An arginine in a target loop sits at the center of this site, where aspartates from two binder helices and a tryptophan all meet it. The target is a putative transposase from an unclassified Candidatus Arthromitus, and the binder is a helical miniprotein of 80 residues.

Target sequence: MDNIKVTDIDIKIESKEDIINYLKSTDRIDYNALINIFKSNDEIILSRKEIISLLKIINDKSNRRCPYCDSRFISRHQKYTKYKDGVTKERFRCKECRKTFSDTTNTIFHNAKLPFEKIQMCVKEVTSDNTIRKAAKNLDISVPTAFYMKHKILNNKVAVDI

Starting binder: SKKLEERLAQAKELKKRLEGKPSDEKSDILDEYYNYFWEIVEESEREKYEDIFDRLWQMVDEEGASAEEIVDEFVAFLKQ

Computed backbone of the complex, before any changes:
Amino acid sequence: MDNIKVTDIDIKIESKEDIINYLKSTDRIDYNALINIFKSNDEIILSRKEIISLLKIINDKSNRRCPYCDSRFISRHQKYTKYKDGVTKERFRCKECRKTFSDTTNTIFHNAKLPFEKIQMCVKEVTSDNTIRKAAKNLDISVPTAFYMKHKILNNKVAVDI
Amino acid sequence: SKKLEERLAQAKELKKRLEGKPSDEKSDILDEYYNYFWEIVEESEREKYEDIFDRLWQMVDEEGASAEEIVDEFVAFLKQ
């Protein structure tokens, strides 16, 4: 399980569509598969809208659970984020704990301090052999920010953000 | 009990969090604050907090409200 990697499957990723098609075609589509693609590929940078769209696909396939209490009883809140300056995404409410969440809530993109494009690039840099100082230089961010991102990416759990 | 000063301090922090954000991020930030208040307010207050946050979400999602507009609405609710 730990060695299921995009690079080990020898899949050639040359476009954004290749990423989408791979994630749609695998029986094991999940958030970790997306993260593994980012670990091995920094040449194709997905936009904020594309990342949110992929997270929706992943969560639709996984039969969403509340990230706070793990309940399967989720209602789809009727309000979408549709204003033209923002990206459209859905809001959910847990019927048991009443907390709300979205498709980004349980991911490294939650409460983003950096643009999603930069966070995506961080995944490869902070999981490589590079020192934190070198990763910060390559990403053009501060050393404290690179350190924060490394911990967030390596400890990618909802409880870290609560 | 009435902890208005603490809740107003949270509203000031909310304004800082919302400033400069696109509407989908504002919506996520509102989720975080709704979830926080859900836990700390008395059970008798929860329906009122659900109602005000439904209004705040509508302001973000449908009206493109600014951080100031959103927080002014929430502060008005807190001072009722």

All structures and binding changes described here are computed predictions, not laboratory measurements.

That arginine is target R91, which pairs with binder D31 and D61 and lies against binder W57. Its surroundings are largely basic. Along binder helix 2, D24 and E25 pair with target R48, D28 with target K89, and E39 with target K99. From helix 3, binder E50 and D54 reach target R98 and R93, respectively. Each mutant is made from the reference, meaning the best binder so far, which is initially the starting design.

The first mutant, P22→I + E25→L + E32→R, is predicted to bind far worse. In the reference, binder P22 grazes target D85, binder E25 pairs with target R48, and binder E32 hydrogen bonds to target N111. The mutant has no reliable placement, so its contacts are unknown. Removing two acids and adding an arginine plausibly suits this basic surface poorly.

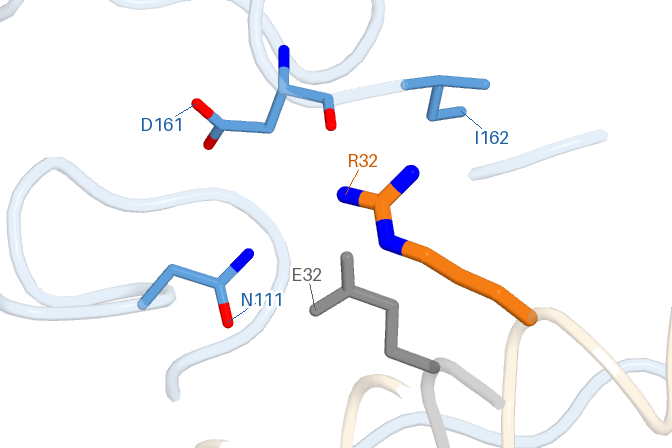
E32→R, overlaid on the reference pose near target N111, D161 and I162, with the old side chain gray, the new one orange and target residues blue. Dashes in these pictures mark polar contacts in a single prediction; only those that persist from model to model count as bonds in the text.

S23→H + E32→Q comes out behind in the prediction. Binder S23, at the start of helix 2, only brushes target Y83 in the reference. Glutamine could in principle keep the hydrogen bond from binder position 32 to target N111, though without the charge. The modelled complex is too uncertain to show whether it does, or which mutation is responsible.

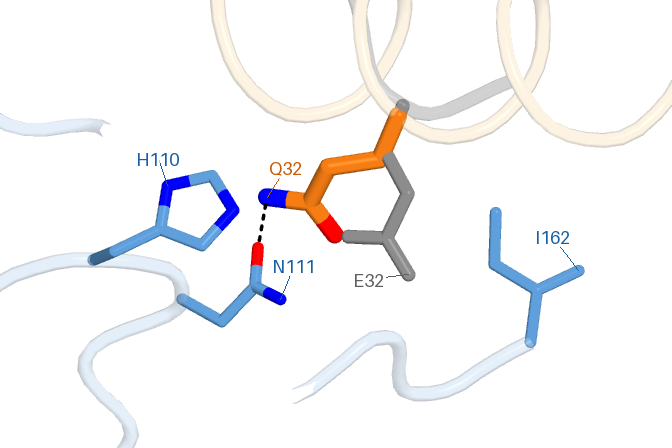
E32→Q beside target H110, N111 and I162.

D28→W + E32→Y is predicted to be tolerated, with essentially no change, and is not kept. Binder D28 gives up its salt bridge to target K89 and hydrogen bonds to target S102 and T104, while the tryptophan spreads over target Y80, K89, E90, R91, F101 and S102. Binder Y32 finds no lasting partner, and binder E25 loses target R48. The new packing may roughly repay the lost polar contacts.

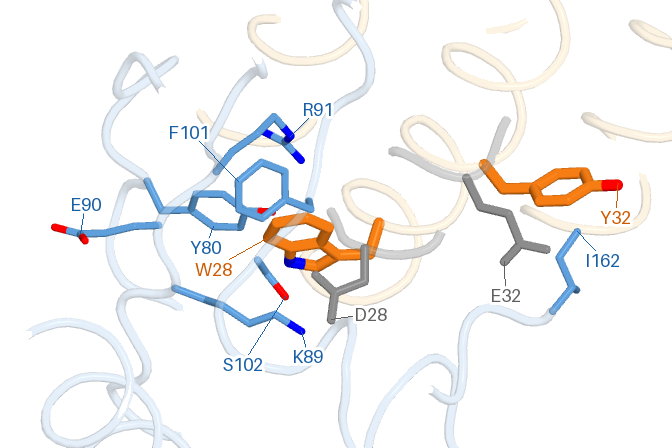
D28→W + E32→Y with target Y80, K89, E90, R91, F101, S102 and I162.

The calculation strongly disfavors D28→E + R55→N + V60→I. Binder R55 and V60, on helix 3, have no regular contact with the target, and the mutant cannot be placed with confidence. Glutamate may be too long for the fit of binder D28 among target K89, S102 and T104, although the other mutations could act through the binder's own fold.

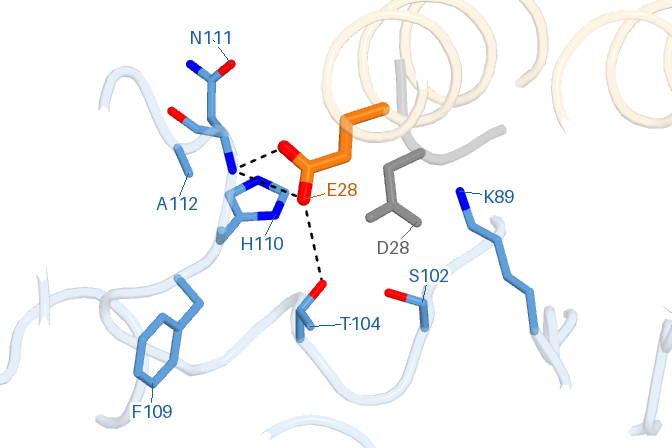
D28→E among target K89, S102, T104, H110 and N111.

For E25→G + D28→A, the predicted effect is strongly negative. The mutations remove the carboxylates that pair with target R48 and K89, and no dependable binding mode emerges. Unlike tryptophan, alanine at binder position 28 offers little surface in exchange, and glycine may also loosen the start of helix 2.

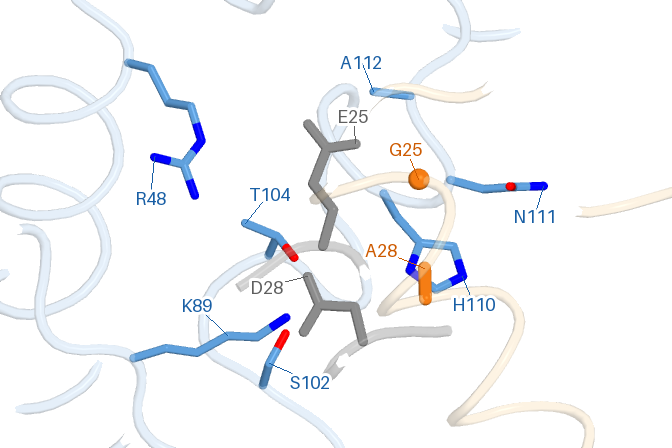
E25→G + D28→A with target R48, K89, S102 and T104.

D24→E + N35→E is predicted to be very damaging. In the reference, binder D24 pairs with target R48 and rests on target V87, while binder N35 lies against target K99 and hydrogen bonds to the backbone of target T100. The mutant's position is uncertain. Both side chains grow longer, and position 35 loses its hydrogen bond donor, so either change could spoil the fit.

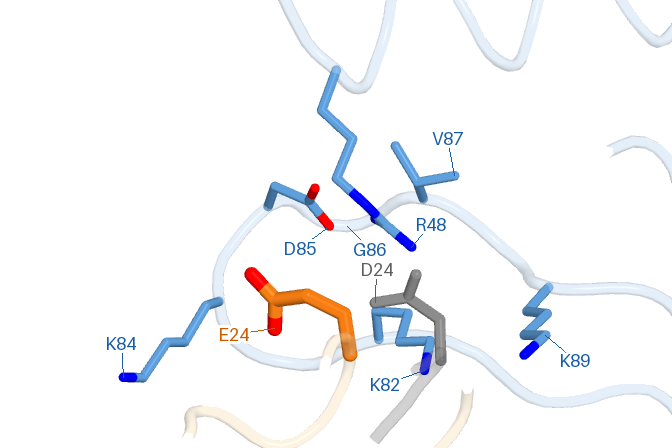
D24→E near target R48, D85, V87 and K89.

E32→D + Y34→R is predicted to bind far better and becomes the reference. Binder D32 hydrogen bonds to target H110, where the glutamate reached target N111. Binder R34 keeps the tyrosine's hydrogen bond to the backbone of target R98 and its packing on target T100, despite approaching the like charge of target R93. Binder E50 switches from target R98 to R93, perhaps offsetting that repulsion, and binder P22 and D24 gain packing on target R48 and K89, respectively. Helix 2 may be better seated overall, but neither mutation can be credited alone.

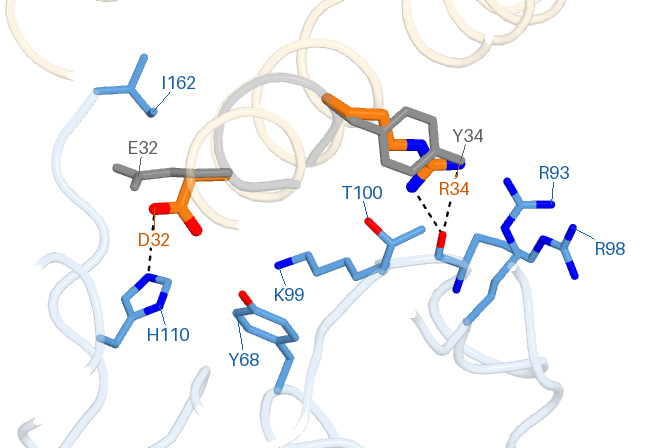
E32→D + Y34→R with target R93, R98, T100 and H110.

R17→A + S27→Y falls far behind this new reference in the prediction. Alanine on helix 1 loses the hydrogen bonds of binder R17 to target N111 and the backbone of target D161. On helix 2, binder position 27 trades a hydrogen bond to target R91 for packing on target Y80. The cost could lie in the missing arginine, in a bulky ring near the center of the site, or in both.

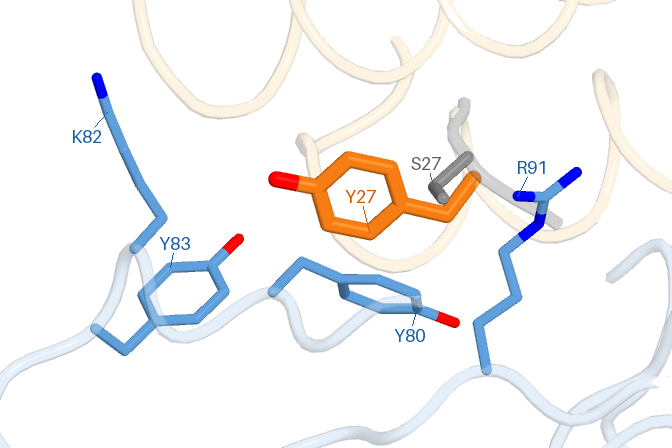
S27→Y beside target Y80, K82, Y83 and R91.

D24→E + D31→N is heavily disfavored by the calculation. Binder E24 keeps the salt bridges to target R48 and K89, but rests on target F116 in place of Y83, V87 and K89. Binder N31 still hydrogen bonds to target T100 but cannot form the salt bridge to target R91. Losing that central charge pair and displacing the start of helix 2 are both plausible causes.

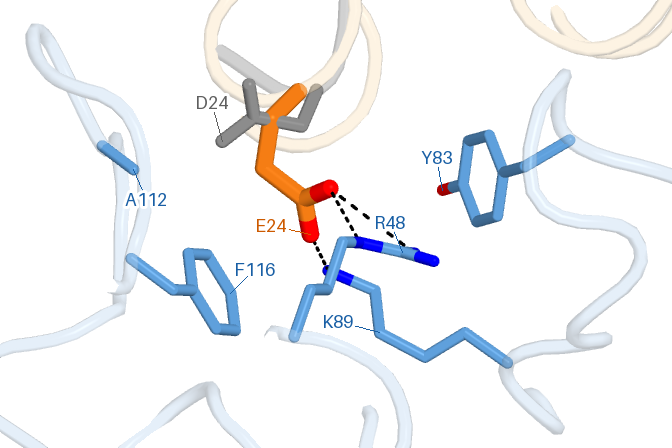
D24→E with target R48, Y83, K89 and F116, the reference binder overlaid on the mutant pose.

With N35→E + D61→E, predicted binding is much worse. Binder D61 on helix 3 pairs with target R91 and hydrogen bonds to target Q78 and Y83 in the reference, and binder N35 holds the backbone of target T100. The mutant gives no trustworthy arrangement to inspect. N35→E recurs in a poor result, which suggests that the amide matters but does not isolate it.

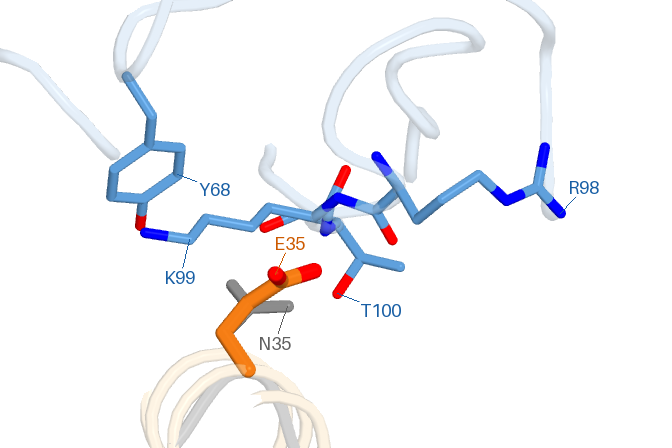
N35→E, overlaid on the reference pose, with target Y68, R98, K99 and T100.

D24→E + Y36→D has a large negative effect in the prediction. Binder E24 again moves against target F116, this time keeping target R48 but losing K89. Binder D36 gives up the tyrosine's packing on target I162, a nonpolar side chain with little to offer a carboxylate. Binder E25 also loses its salt bridge to target R48, consistent with the longer acid at position 24 disturbing its neighbors.

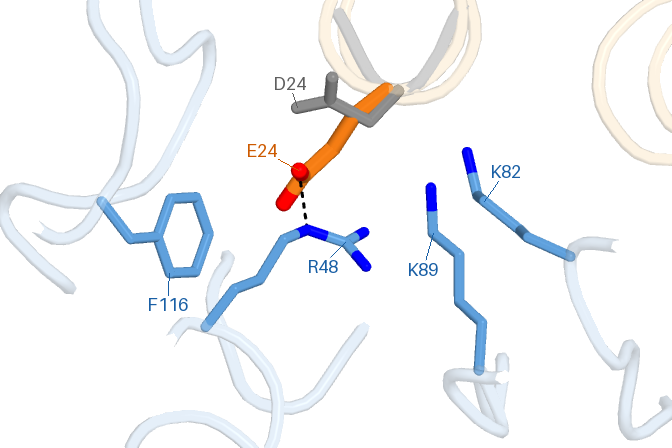
D24→E with target R48, K82, K89 and F116, the reference binder overlaid on the mutant pose.

R17→F + D31→E + Y36→L is predicted to be highly damaging. Binder F17 loses the arginine's hydrogen bonds to target N111 and D161, and binder L36, though nonpolar, does not hold target I162. Binder E31 retains the salt bridge to target R91, but its hydrogen bond moves from target T100 to the backbone of F101. The whole binder shifts, so keeping the central charge pair appears insufficient by itself.

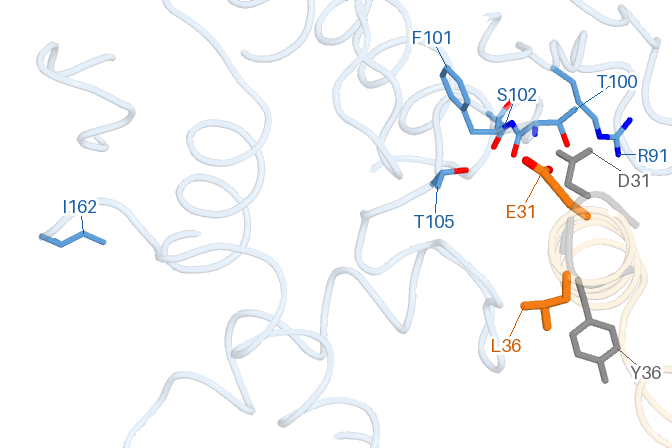
D31→E + Y36→L with target R91, T100, F101 and I162.

The prediction puts K21→W + P22→R + E39→K far behind the reference. In the binder loop, W21 lies against target N111, A112 and K113, replacing a hydrogen bond to the A112 backbone. Binder R22 and K39 lose the contacts with target R48 and K99, respectively, plausibly through repulsion between like charges. The binder moves, and its D24 no longer pairs with target R48.

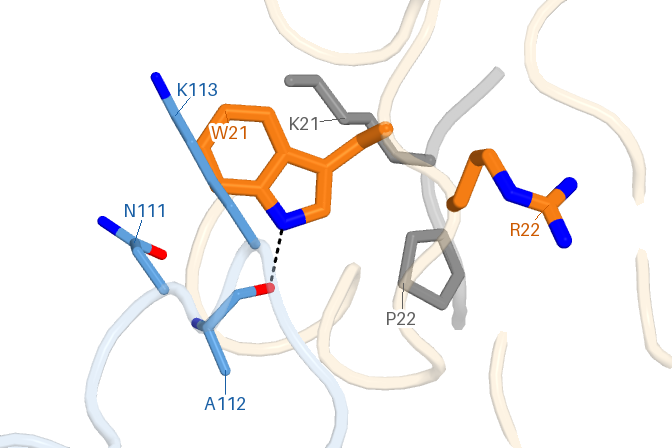
K21→W + P22→R with target N111, A112 and K113, the reference binder overlaid on the mutant pose.

P22→N + Y33→F is predicted to bind much worse. Binder N22 leaves target R48 and only skims target A112, while binder F33 loses the tyrosine's contact with target I162, and the binder again changes position. Proline's rigidity may organize the entry into helix 2, although the missing tyrosine hydroxyl could also contribute.

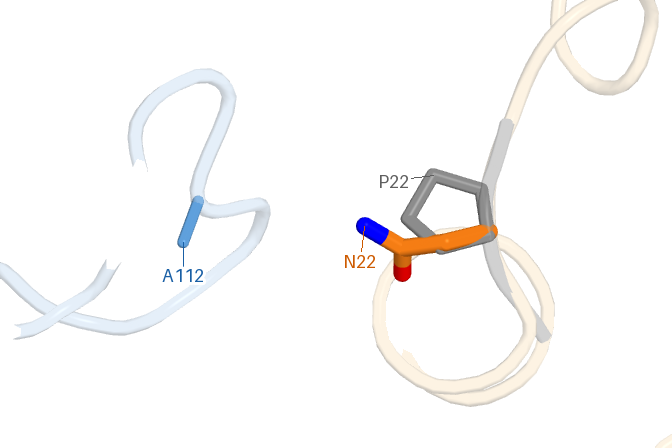
P22→N near target A112, the reference binder overlaid on the mutant pose.

A11→S + S23→Q + D61→T is favored by the calculation, and all three mutations pass into the reference. Binder position 11 stays clear of the target, and binder Q23 rests on target Y83 as the serine did. Binder T61 merely brushes target Y83, giving up the aspartate's hydrogen bonds and its salt bridge to target R91. Binder D54 now pairs with that arginine, which may compensate, but the contacts do not clearly explain the gain.

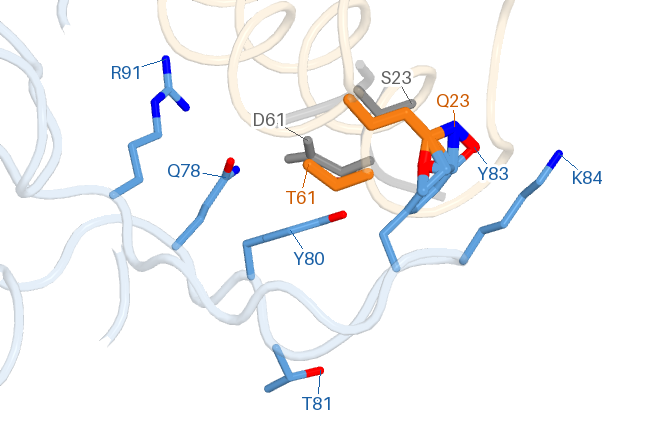
S23→Q + D61→T with target Q78, Y80, T81, Y83, K84 and R91.

The predicted effect of Q23→P + W57→Y is negative. Binder P23 still lies against target Y83. On helix 3, binder Y57 exchanges the tryptophan's packing on target Q78 and R91 for a hydrogen bond to target T100, and binder D54 loses its salt bridge to target R91. Weaker engagement of that arginine is one possible cause, and proline's constraint on the backbone is another.

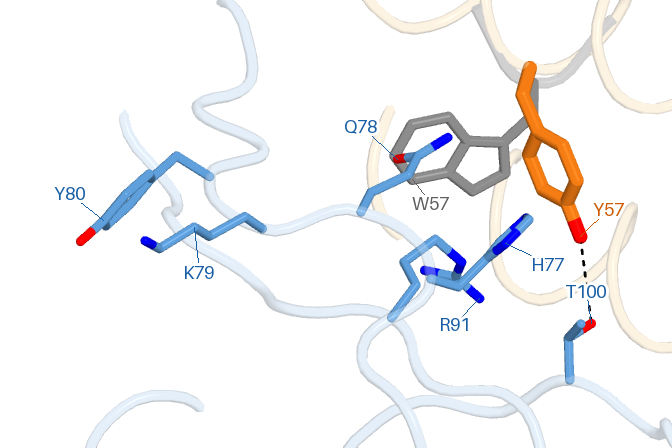
W57→Y among target H77, Q78, Y80, R91 and T100.

W57→E + A67→P is predicted to be advantageous and is carried forward. Binder E57 keeps contact with target Q78 but not R91, so a ring against that arginine appears dispensable. Binder position 67, on helix 4, has no stable target contact before or after. Elsewhere, binder Q10 gains packing and a backbone hydrogen bond on target I162, while binder R17 and R34 lose their hydrogen bonds to target N111 and R98, respectively. An extra acid may suit the basic surface, or proline may adjust the binder's fold.

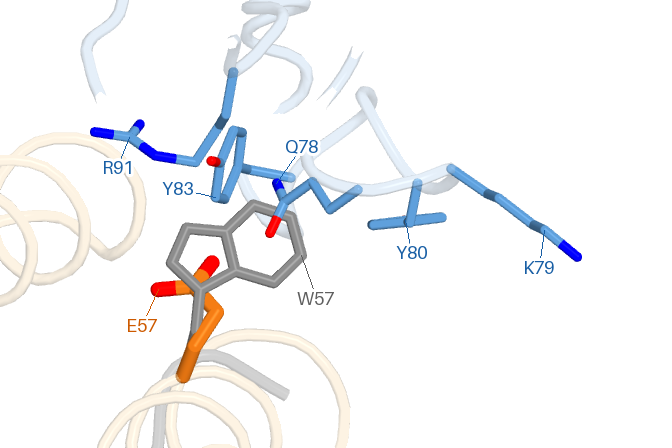
W57→E among target Q78, K79, Y80, Y83 and R91.

This mutant is the best design overall. It carries A11→S + S23→Q + E32→D + Y34→R + W57→E + D61→T + A67→P and is predicted to bind far better than the start, with a confidently modelled interface.

Final binder: SKKLEERLAQSKELKKRLEGKPQDEKSDILDDYRNYFWEIVEESEREKYEDIFDRLEQMVTEEGASPEEIVDEFVAFLKQ

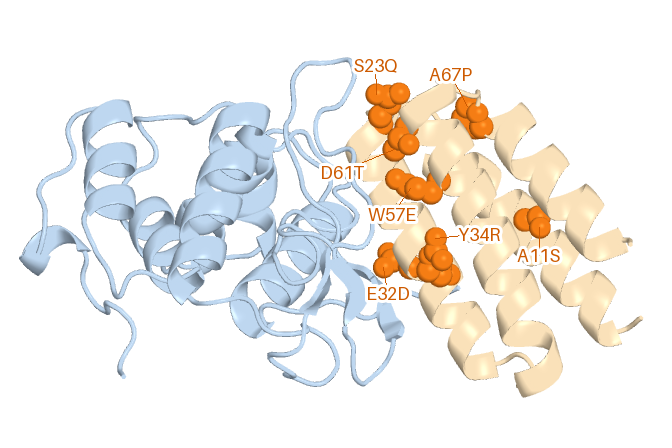
The final complex, with the target pale blue, the binder pale orange and side chains that differ from the start as orange spheres.

The predictions favor a binder that lays an acidic helix across target R48, K89, R91 and K99. The preferred binder residues are aspartate at 24 and glutamate at 25 for target R48, aspartates at 28 and 31 for target K89 and R91, and glutamate at 39 for target K99. Binder N35 supplies an amide for the backbone of target T100, and binder D32 with R34 gives the largest predicted gain. Position 28 has some latitude, since tryptophan is tolerated there alongside binder Y32.

At the edges, the calculation favors keeping binder R17 and K21 for hydrogen bonds to the target backbone, P22 against target R48, and tyrosines at 33 and 36 against target I162. Helix 3 looks more adaptable, accepting glutamate at 57 and threonine at 61. The disfavored mutants lengthen the aspartates at binder positions 24, 28 or 31, strip acids from helix 2 without adding packing, replace N35 with glutamate, or put positive charge opposite target R48 and K99. Every mutant combines mutations, so each of these single-position preferences remains an inference.